# A minibinder at the surface of a GntR family regulator

The target is a GntR family transcriptional regulator from Planococcaceae.

Target sequence: MLDPTRTEPIYIQMAQWLEDEILSGRLQEEDKLYSQNQLAELFQVNPATAGKALTYLMDNGIAYSKRGRGTFVQQGALKELRRERSGTMLDTLLEQLVEQAKLLELSKEDVIERFERQFDGRGERDD

Starting minibinder: SAARRRLRREFAELRRAGPGEDEFFRRFARLARSVLAEDGSPGTEALVRRLLSEPFQFYLRRARR

Co-folded model of the target and the binder:
């Protein structure tokens, strides 16, 4: 679930994992998030690291805290995550696509054609 | 897979035992880690996420009404 070979700190990866749960709908707005101790147990990390992940989400408006009751998914978090991920994720995927296309010696035209087929929905595809 | 069958079986046992929220989560987390160590495939991870989120979150988030 976490990948220590990535350049991002472990607590950022944990925060992203929680964001994926929100984006997928497995965690809904106003749901109680896993506690600091629950996250530490699940991921086998220091509780302070799990706390950093929760704080990161709160600082970015994705979560909020109710004293004595825990941390909850912020109302509006889903819309904010979709906006943020659409921008940054798309750019990252495009970089990886270009890198792979160069490695496979695919022309720009080849890549554009493949993109158009997928973007226009499923047409005829030869597997 | 054998790992996914064990996960489903032991999760059902955990639900039947009905421990409190903290104990439920601790036992589930230990089970999930054990299963993922045996079979870390995407299919097994997806099952862990499903079992963690759907019945567990719904039950726990509403248990105090």
């Amino acid at each position: 679930m976490l990948d220590p070979t990535r350049t991002e700190p472990i607590y950022i990866q944990m925060a992203q994992w929680l964001e994926d749960e929100i984006l997928s709908g497995r965690l809904q707005e106003e749901d109680k998030l896993y506690s600091q101790n629950q996250l530490a147990e699940l991921f086998q990390v220091n509780p302070a690291t799990a706390g950093k992940a929760l704080t990161y989400l709160m600082d970015n408006g994705i979560a909020y805290s109710k004293r004595g009751r825990g941390t909850f998914v912020q109302q509006g978090a889903l819309k904010e995550l979709r906006r943020e991920r659409s921008g940054t994720m798309l750019d990252t995927l495009l970089e990886q696509l270009v890198e792979q296309a160069k490695l496979l010696e695919l022309s720009k035209e080849d890549v554009i054609e493949r993109f158009e087929r997928q973007f226009d929905g499923r047409g005829e595809r030869d597997d | 897979s054998a790992a996914r069958r064990r996960l489903r079986r032991e999760f059902a046992e955990l639900r039947r035992a009905g421990p409190g929220e903290d104990e439920f989560f601790r036992r589930f987390a230990r089970l999930a880690r054990s299963v993922l160590a045996e079979d870390g495939s995407p299919g097994t991870e997806a099952l862990v996420r499903r079992l963690l989120s759907e019945p567990f979150q719904f039950y726990l988030r509403r248990a105090r009404r």

Every structure and every effect on binding described here is predicted by computation, not measured.

## The faces of binder helices 2 and 3

The first variant, Phe25→His + Arg33→His + Arg49→Trp, is predicted to impair binding relative to the starting design, which serves as the baseline. On helix 2, the original Phe25 rests against target Tyr34, Gln38 and Leu42, while Arg33 pairs with target Glu41. On helix 3, Arg49 forms a salt bridge with target Glu21. The variant has no reliable pose, and the blame cannot be divided among its mutations.

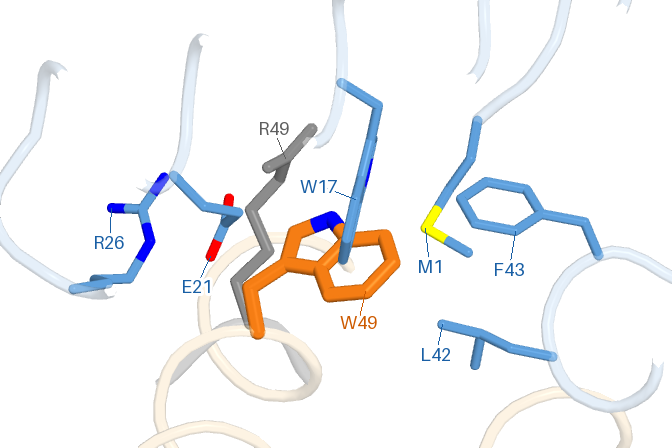
Arg49→Trp overlaid on the earlier pose near target Trp17, Glu21 and Arg26, with the old side chain gray, the new one orange and target residues blue. Here and below, any dashes link polar atoms that lie close in one sampled model; the text goes by what most predictions agree on, which may be fewer bonds.

Phe11→Tyr + Ser53→Ala + Leu60→Gln is predicted to improve binding and becomes the baseline. Position 11, on helix 1, makes no lasting target contact in either form, and Ala53 leans on target Arg26 as serine did. Gln60 reaches target Lys32, where leucine had no steady partner. That contact may help, as may alanine's preference for helices, but neither is tested alone.

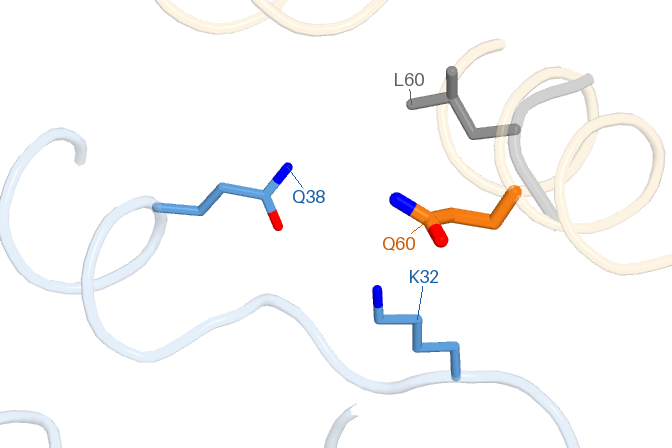
Leu60→Gln with target Lys32 and Gln38.

With Phe25→Ile, predicted binding weakens. Isoleucine touches the same Tyr34, Gln38 and Leu42 on the target, but the binder's Arg33 and Arg49 lose their salt bridges. New hydrogen bonds to target Gln38 and Gln44 apparently do not compensate. Replacing a flat ring with a branched chain may shift how the whole binder sits.

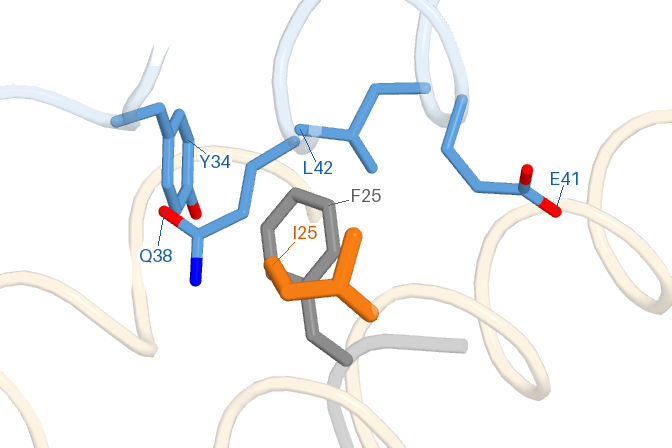
Phe25→Ile among target Tyr34, Gln38, Glu41 and Leu42.

Glu21→Asp + Glu45→Arg + Arg64→Ala is predicted to impair binding severely. In the baseline, binder Glu21 and Arg64 only graze target Gln38 and Lys32, and Glu45 lies against target Met1. These modest contacts do not explain so large a loss, and the variant cannot be placed with confidence.

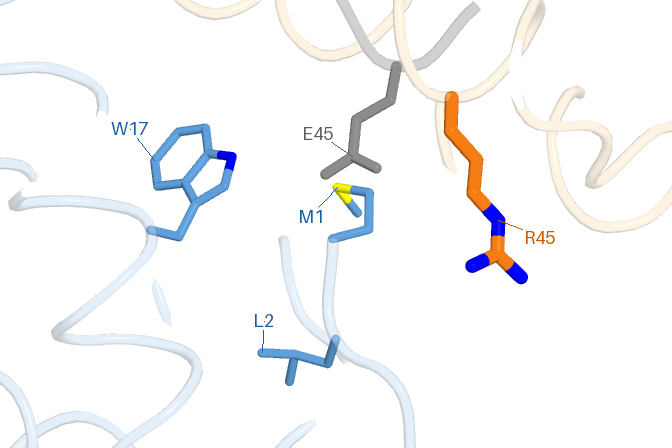
Glu45→Arg near target Met1, Leu2 and Trp17.

## Binder positions 45, 33, 52 and 49

On its own, Glu45→Val also lowers predicted binding and leaves the pose uncertain. A hydrophobic residue might seem a good neighbor for target Met1, but valine is short, uncharged and poorly suited to helices. Any of these could matter.

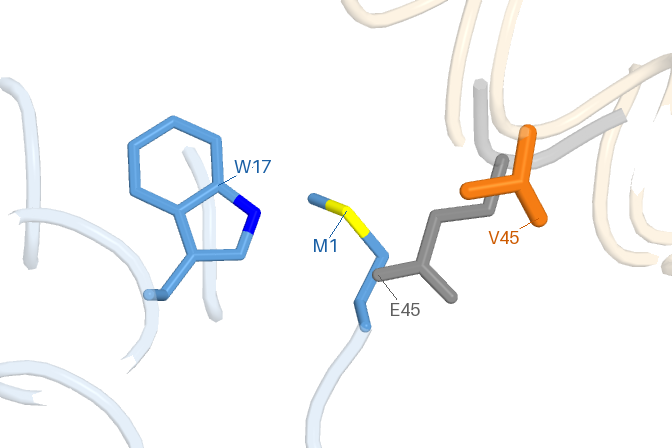
Glu45→Val beside target Met1 and Trp17.

For Arg33→Leu, the prediction is a large loss of binding, with no dependable pose. Arginine forms a salt bridge with target Glu41, hydrogen-bonds to that residue's backbone and lies against target Gln44. Leucine's side chain can make neither polar interaction, which probably accounts for the loss.

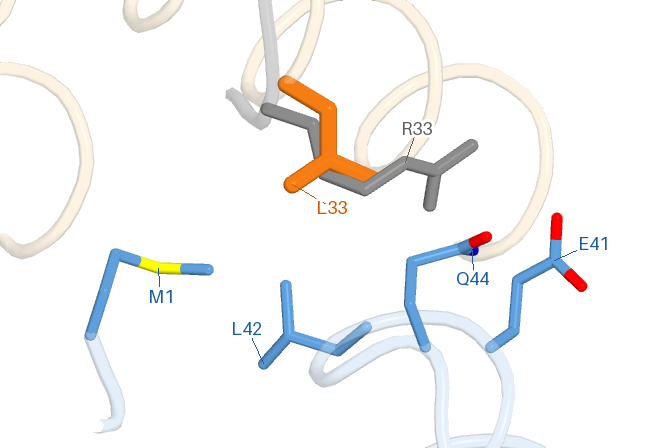
Arg33→Leu with target Glu41, Leu42 and Gln44.

Leu52→Ile is predicted to impair binding. Leucine on helix 3 nestles against the target's aromatic Trp17 and Tyr34, whereas the isoleucine variant has no clear placement. The two residues are equally large, so the likely issue is shape: isoleucine branches next to the backbone, which may suit neither this patch nor the helix.

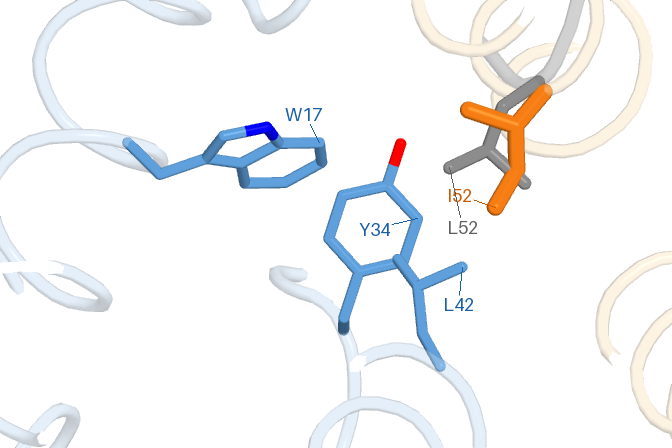
Leu52→Ile against target Trp17, Tyr34 and Leu42.

Modelled binding falls with Arg33→Ser, and again no trustworthy pose emerges. Serine can form hydrogen bonds, but it may be too short to reach the target backbone around Glu41 as arginine does.

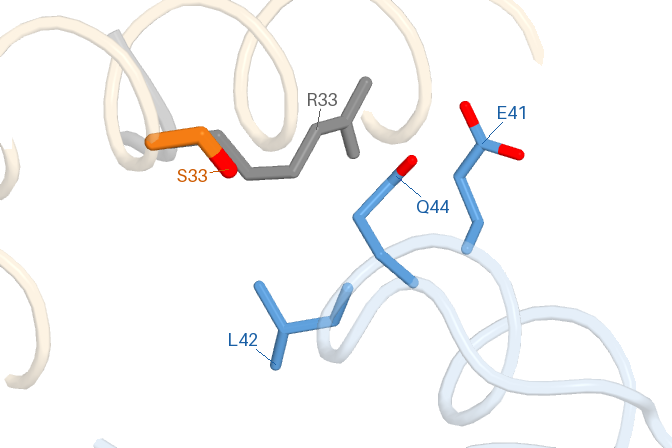
Arg33→Ser facing target Glu41, Leu42 and Gln44.

Arg33→Asn leaves predicted binding about the same, and the baseline keeps arginine. Asparagine gives up the Glu41 salt bridge, but hydrogen-bonds to the backbone of target Leu42 and still touches Gln44. Taken with leucine and serine, this suggests that a polar group reaching the target backbone matters more here than positive charge.

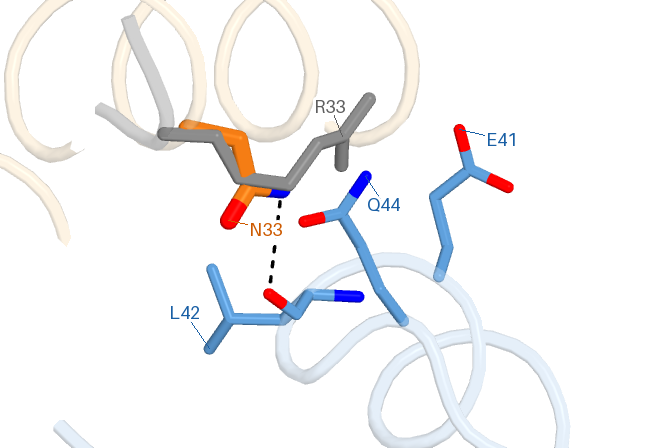
Arg33→Asn facing target Glu41, Leu42 and Gln44.

Arg49→Lys is predicted to impair binding sharply. Arginine lies against target Trp17, Glu21 and Arg26, pairing with the glutamate despite the like charge nearby. Lysine keeps the charge, yet yields no reliable pose. Arginine's flat guanidinium group, able both to stack and to donate several hydrogen bonds, is probably what this site favors.

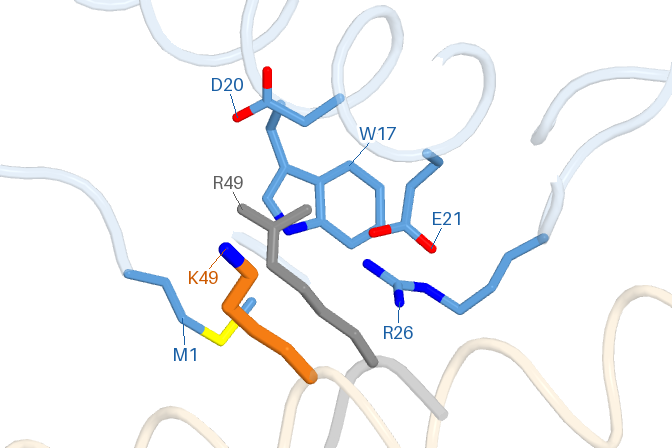
Arg49→Lys among target Trp17, Asp20, Glu21 and Arg26.

## Around target Arg26 and Tyr34

Ala46→Glu improves predicted binding and joins the baseline. Alanine has no steady target contact, whereas glutamate forms a salt bridge with target Arg26. One helical turn from binder Arg49, it may also ease the repulsion between those arginines. Binder Ala29 loses its contact with target Glu41, but the balance is favorable.

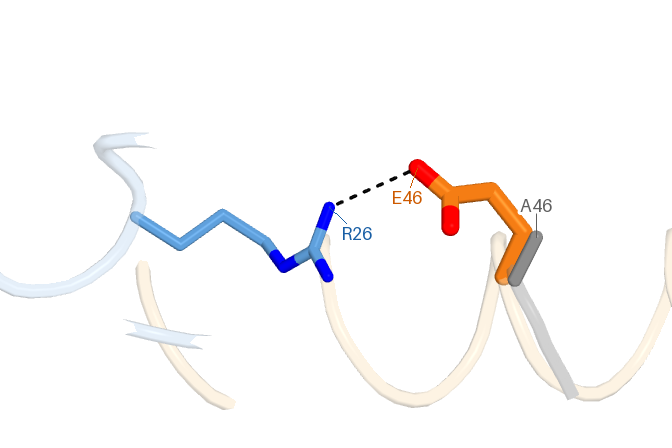
Ala46→Glu and target Arg26.

A steep drop in binding is predicted for Phe25→Tyr + Arg26→Tyr + Arg49→Gln, whose pose is unresolved. The variant adds a hydroxyl to the ring beside target Tyr34, replaces a binder arginine that only brushes target Glu41, and removes the charge that pairs with target Glu21. Given the lysine result, position 49 is a plausible cause, though it is not isolated.

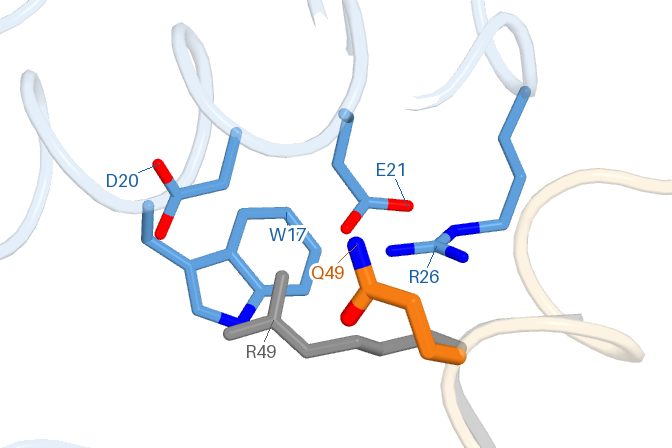
Arg49→Gln overlaid on the earlier pose, with target Trp17, Asp20, Glu21 and Arg26.

Phe25→Tyr + Ala29→Gly + Ala53→Gly is predicted to impair binding. Tyrosine keeps phenylalanine's partners, but Gly29 only skims target Leu42, and Gly53 trades contact with target Arg26 for a faint one with Tyr34. Binder Arg33 also loses its backbone hydrogen bond, although Gln60 gains one to target Lys32. The glycines may remove useful packing and loosen the helices, but tyrosine could contribute too.

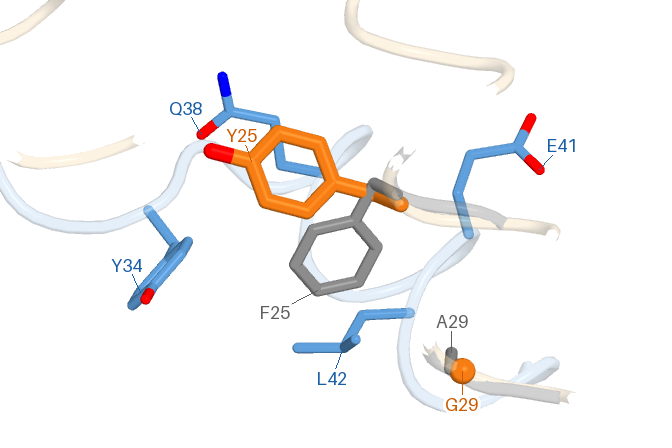
Phe25→Tyr and Ala29→Gly with target Tyr34, Gln38, Glu41 and Leu42, the old binder overlaid on the new pose.

## Binder helix 3 and the target loop, with neighbors on helix 2

Pro55→Gly is predicted to improve binding greatly, and this variant is the new baseline. Neither residue makes steady contact with the target, so the effect appears indirect. Binder Ala29 regains its contact with target Glu41, and Gln57 gains a hydrogen bond to target Asp31. Proline constrains the backbone and cannot donate a helical hydrogen bond, so removing it may let helix 3 settle against the target loop.

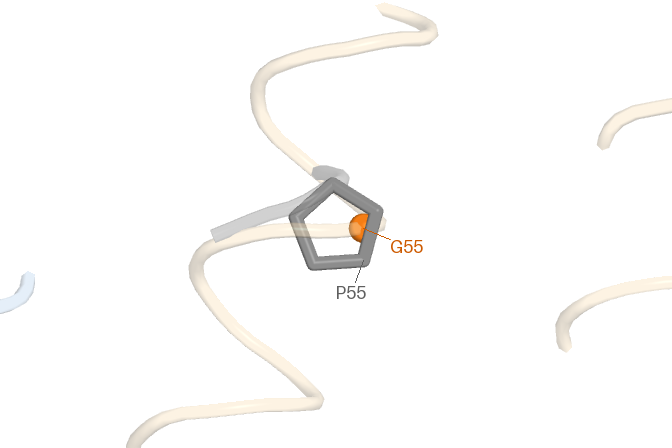
Pro55→Gly, with no target residue close enough to be drawn.

Arg26→Ala + Ala29→Gln + Gln57→Glu carries a heavy predicted cost in binding and has no convincing pose. It removes binder Arg26 from target Glu41, enlarges the small residue against Glu41 and Leu42, and puts a negative charge where glutamine bonds to target Asp31. Crowding and repulsion are both plausible, but cannot be separated.

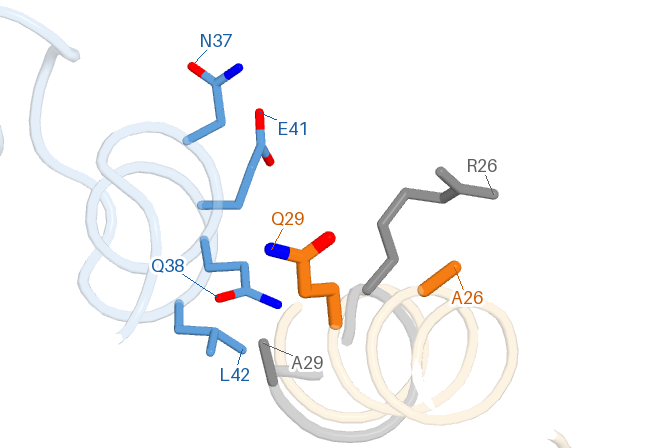
Ala29→Gln and Arg26→Ala near target Asn37, Gln38, Glu41 and Leu42.

Predicted binding is essentially unchanged by Glu21→Gln, which is not carried forward. The binder's glutamate hydrogen-bonds to target Gln38, while glutamine makes only glancing contact. That bond seems to contribute little, perhaps because water is an equally good partner.

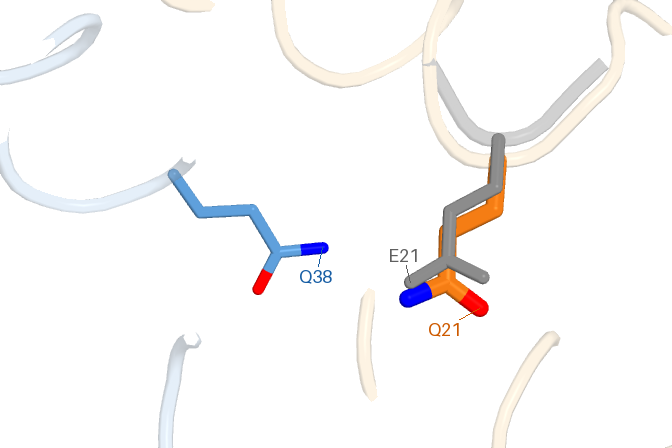
Glu21→Gln beside target Gln38.

Phe56→Gly is predicted to impair binding drastically. The ring lies across target Lys32, Leu33 and Tyr34, and glycine keeps none of this contact. Binder Gln57 also loses its bond to target Asp31. Leu52 picks up target Trp17 and Gln60 bonds to the Lys32 backbone, but these seem poor substitutes for a broad aromatic surface.

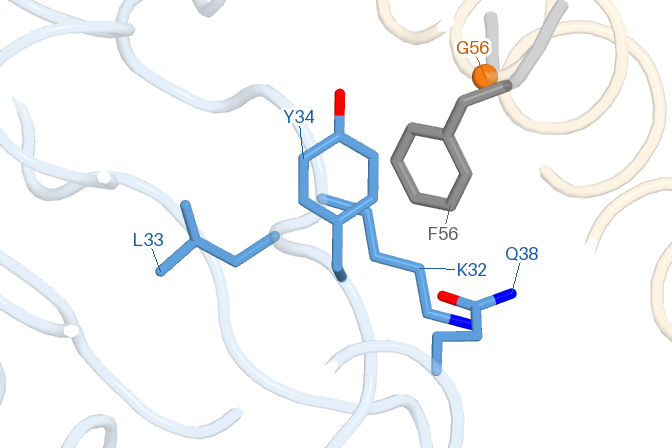
Phe56→Gly with target Lys32, Leu33, Tyr34 and Gln38.

Glu45→Arg + Phe56→Ile + Gln57→Arg likewise brings a major predicted loss of binding. Arg45 loses glutamate's light touch on target Met1 and Trp17, and Ile56 retains only Tyr34 of the ring's partners. Arg57 forms a salt bridge with target Asp31 and a hydrogen bond to the backbone of target Arg26, and Phe25 and Gln60 add contacts as well. Reduced packing at position 56 may outweigh all this, though no single mutation can be held responsible.

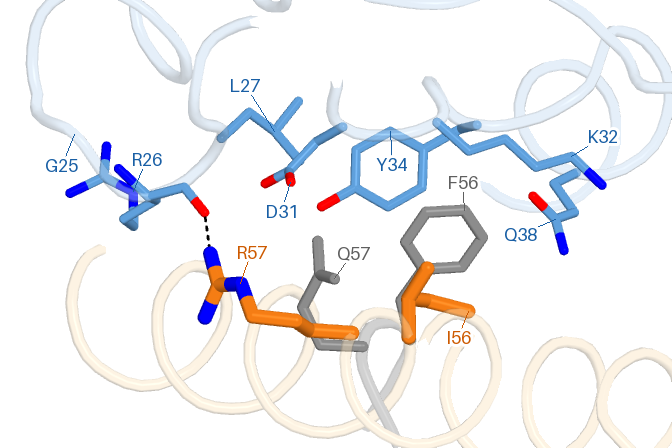
Phe56→Ile and Gln57→Arg near target Arg26, Asp31, Lys32 and Tyr34.

## The complex as a whole

The best design carries Phe11→Tyr + Ala46→Glu + Ser53→Ala + Pro55→Gly + Leu60→Gln. Its modelled interface is confident, and it is predicted to bind far better than the start.

Final sequence: SAARRRLRREYAELRRAGPGEDEFFRRFARLARSVLAEDGSPGTEELVRRLLAEGFQFYQRRARR

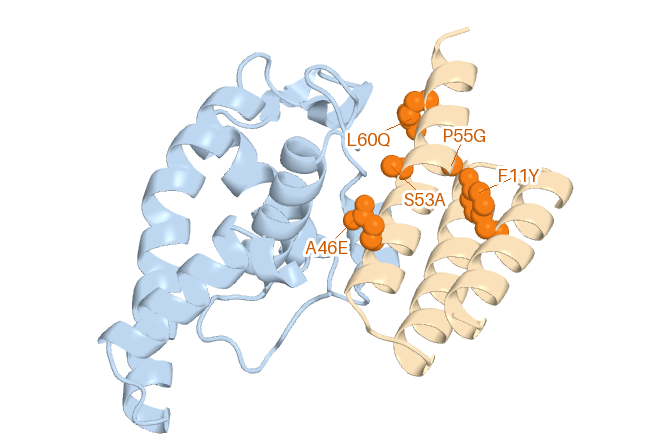
The final complex, with the target pale blue, the binder pale orange and side chains that differ from the start shown as orange spheres.

For this target, the predictions favor hydrophobic side chains of particular shapes around its Tyr34: phenylalanine at binder positions 25 and 56, and leucine at 52. Polar contacts flank them. Position 49 favors arginine, facing target Trp17 and Glu21, and position 33 favors arginine or asparagine, which reach the backbone at target Glu41 or Leu42.

Glutamate is favored at 46, near target Arg26, although its salt bridge is not a steady feature of the final model. Glycine is strongly preferred to proline at 55. Alanines at 29 and 53 and glutamines at 57 and 60 fit the modelled interface, but their support comes from combined mutations.

The predictions argue against isoleucine at 25 or 52, valine at 45, leucine or serine at 33, lysine at 49 and removal of the ring at 56. Keeping a residue's charge or hydrophobicity is often not enough here if its shape changes.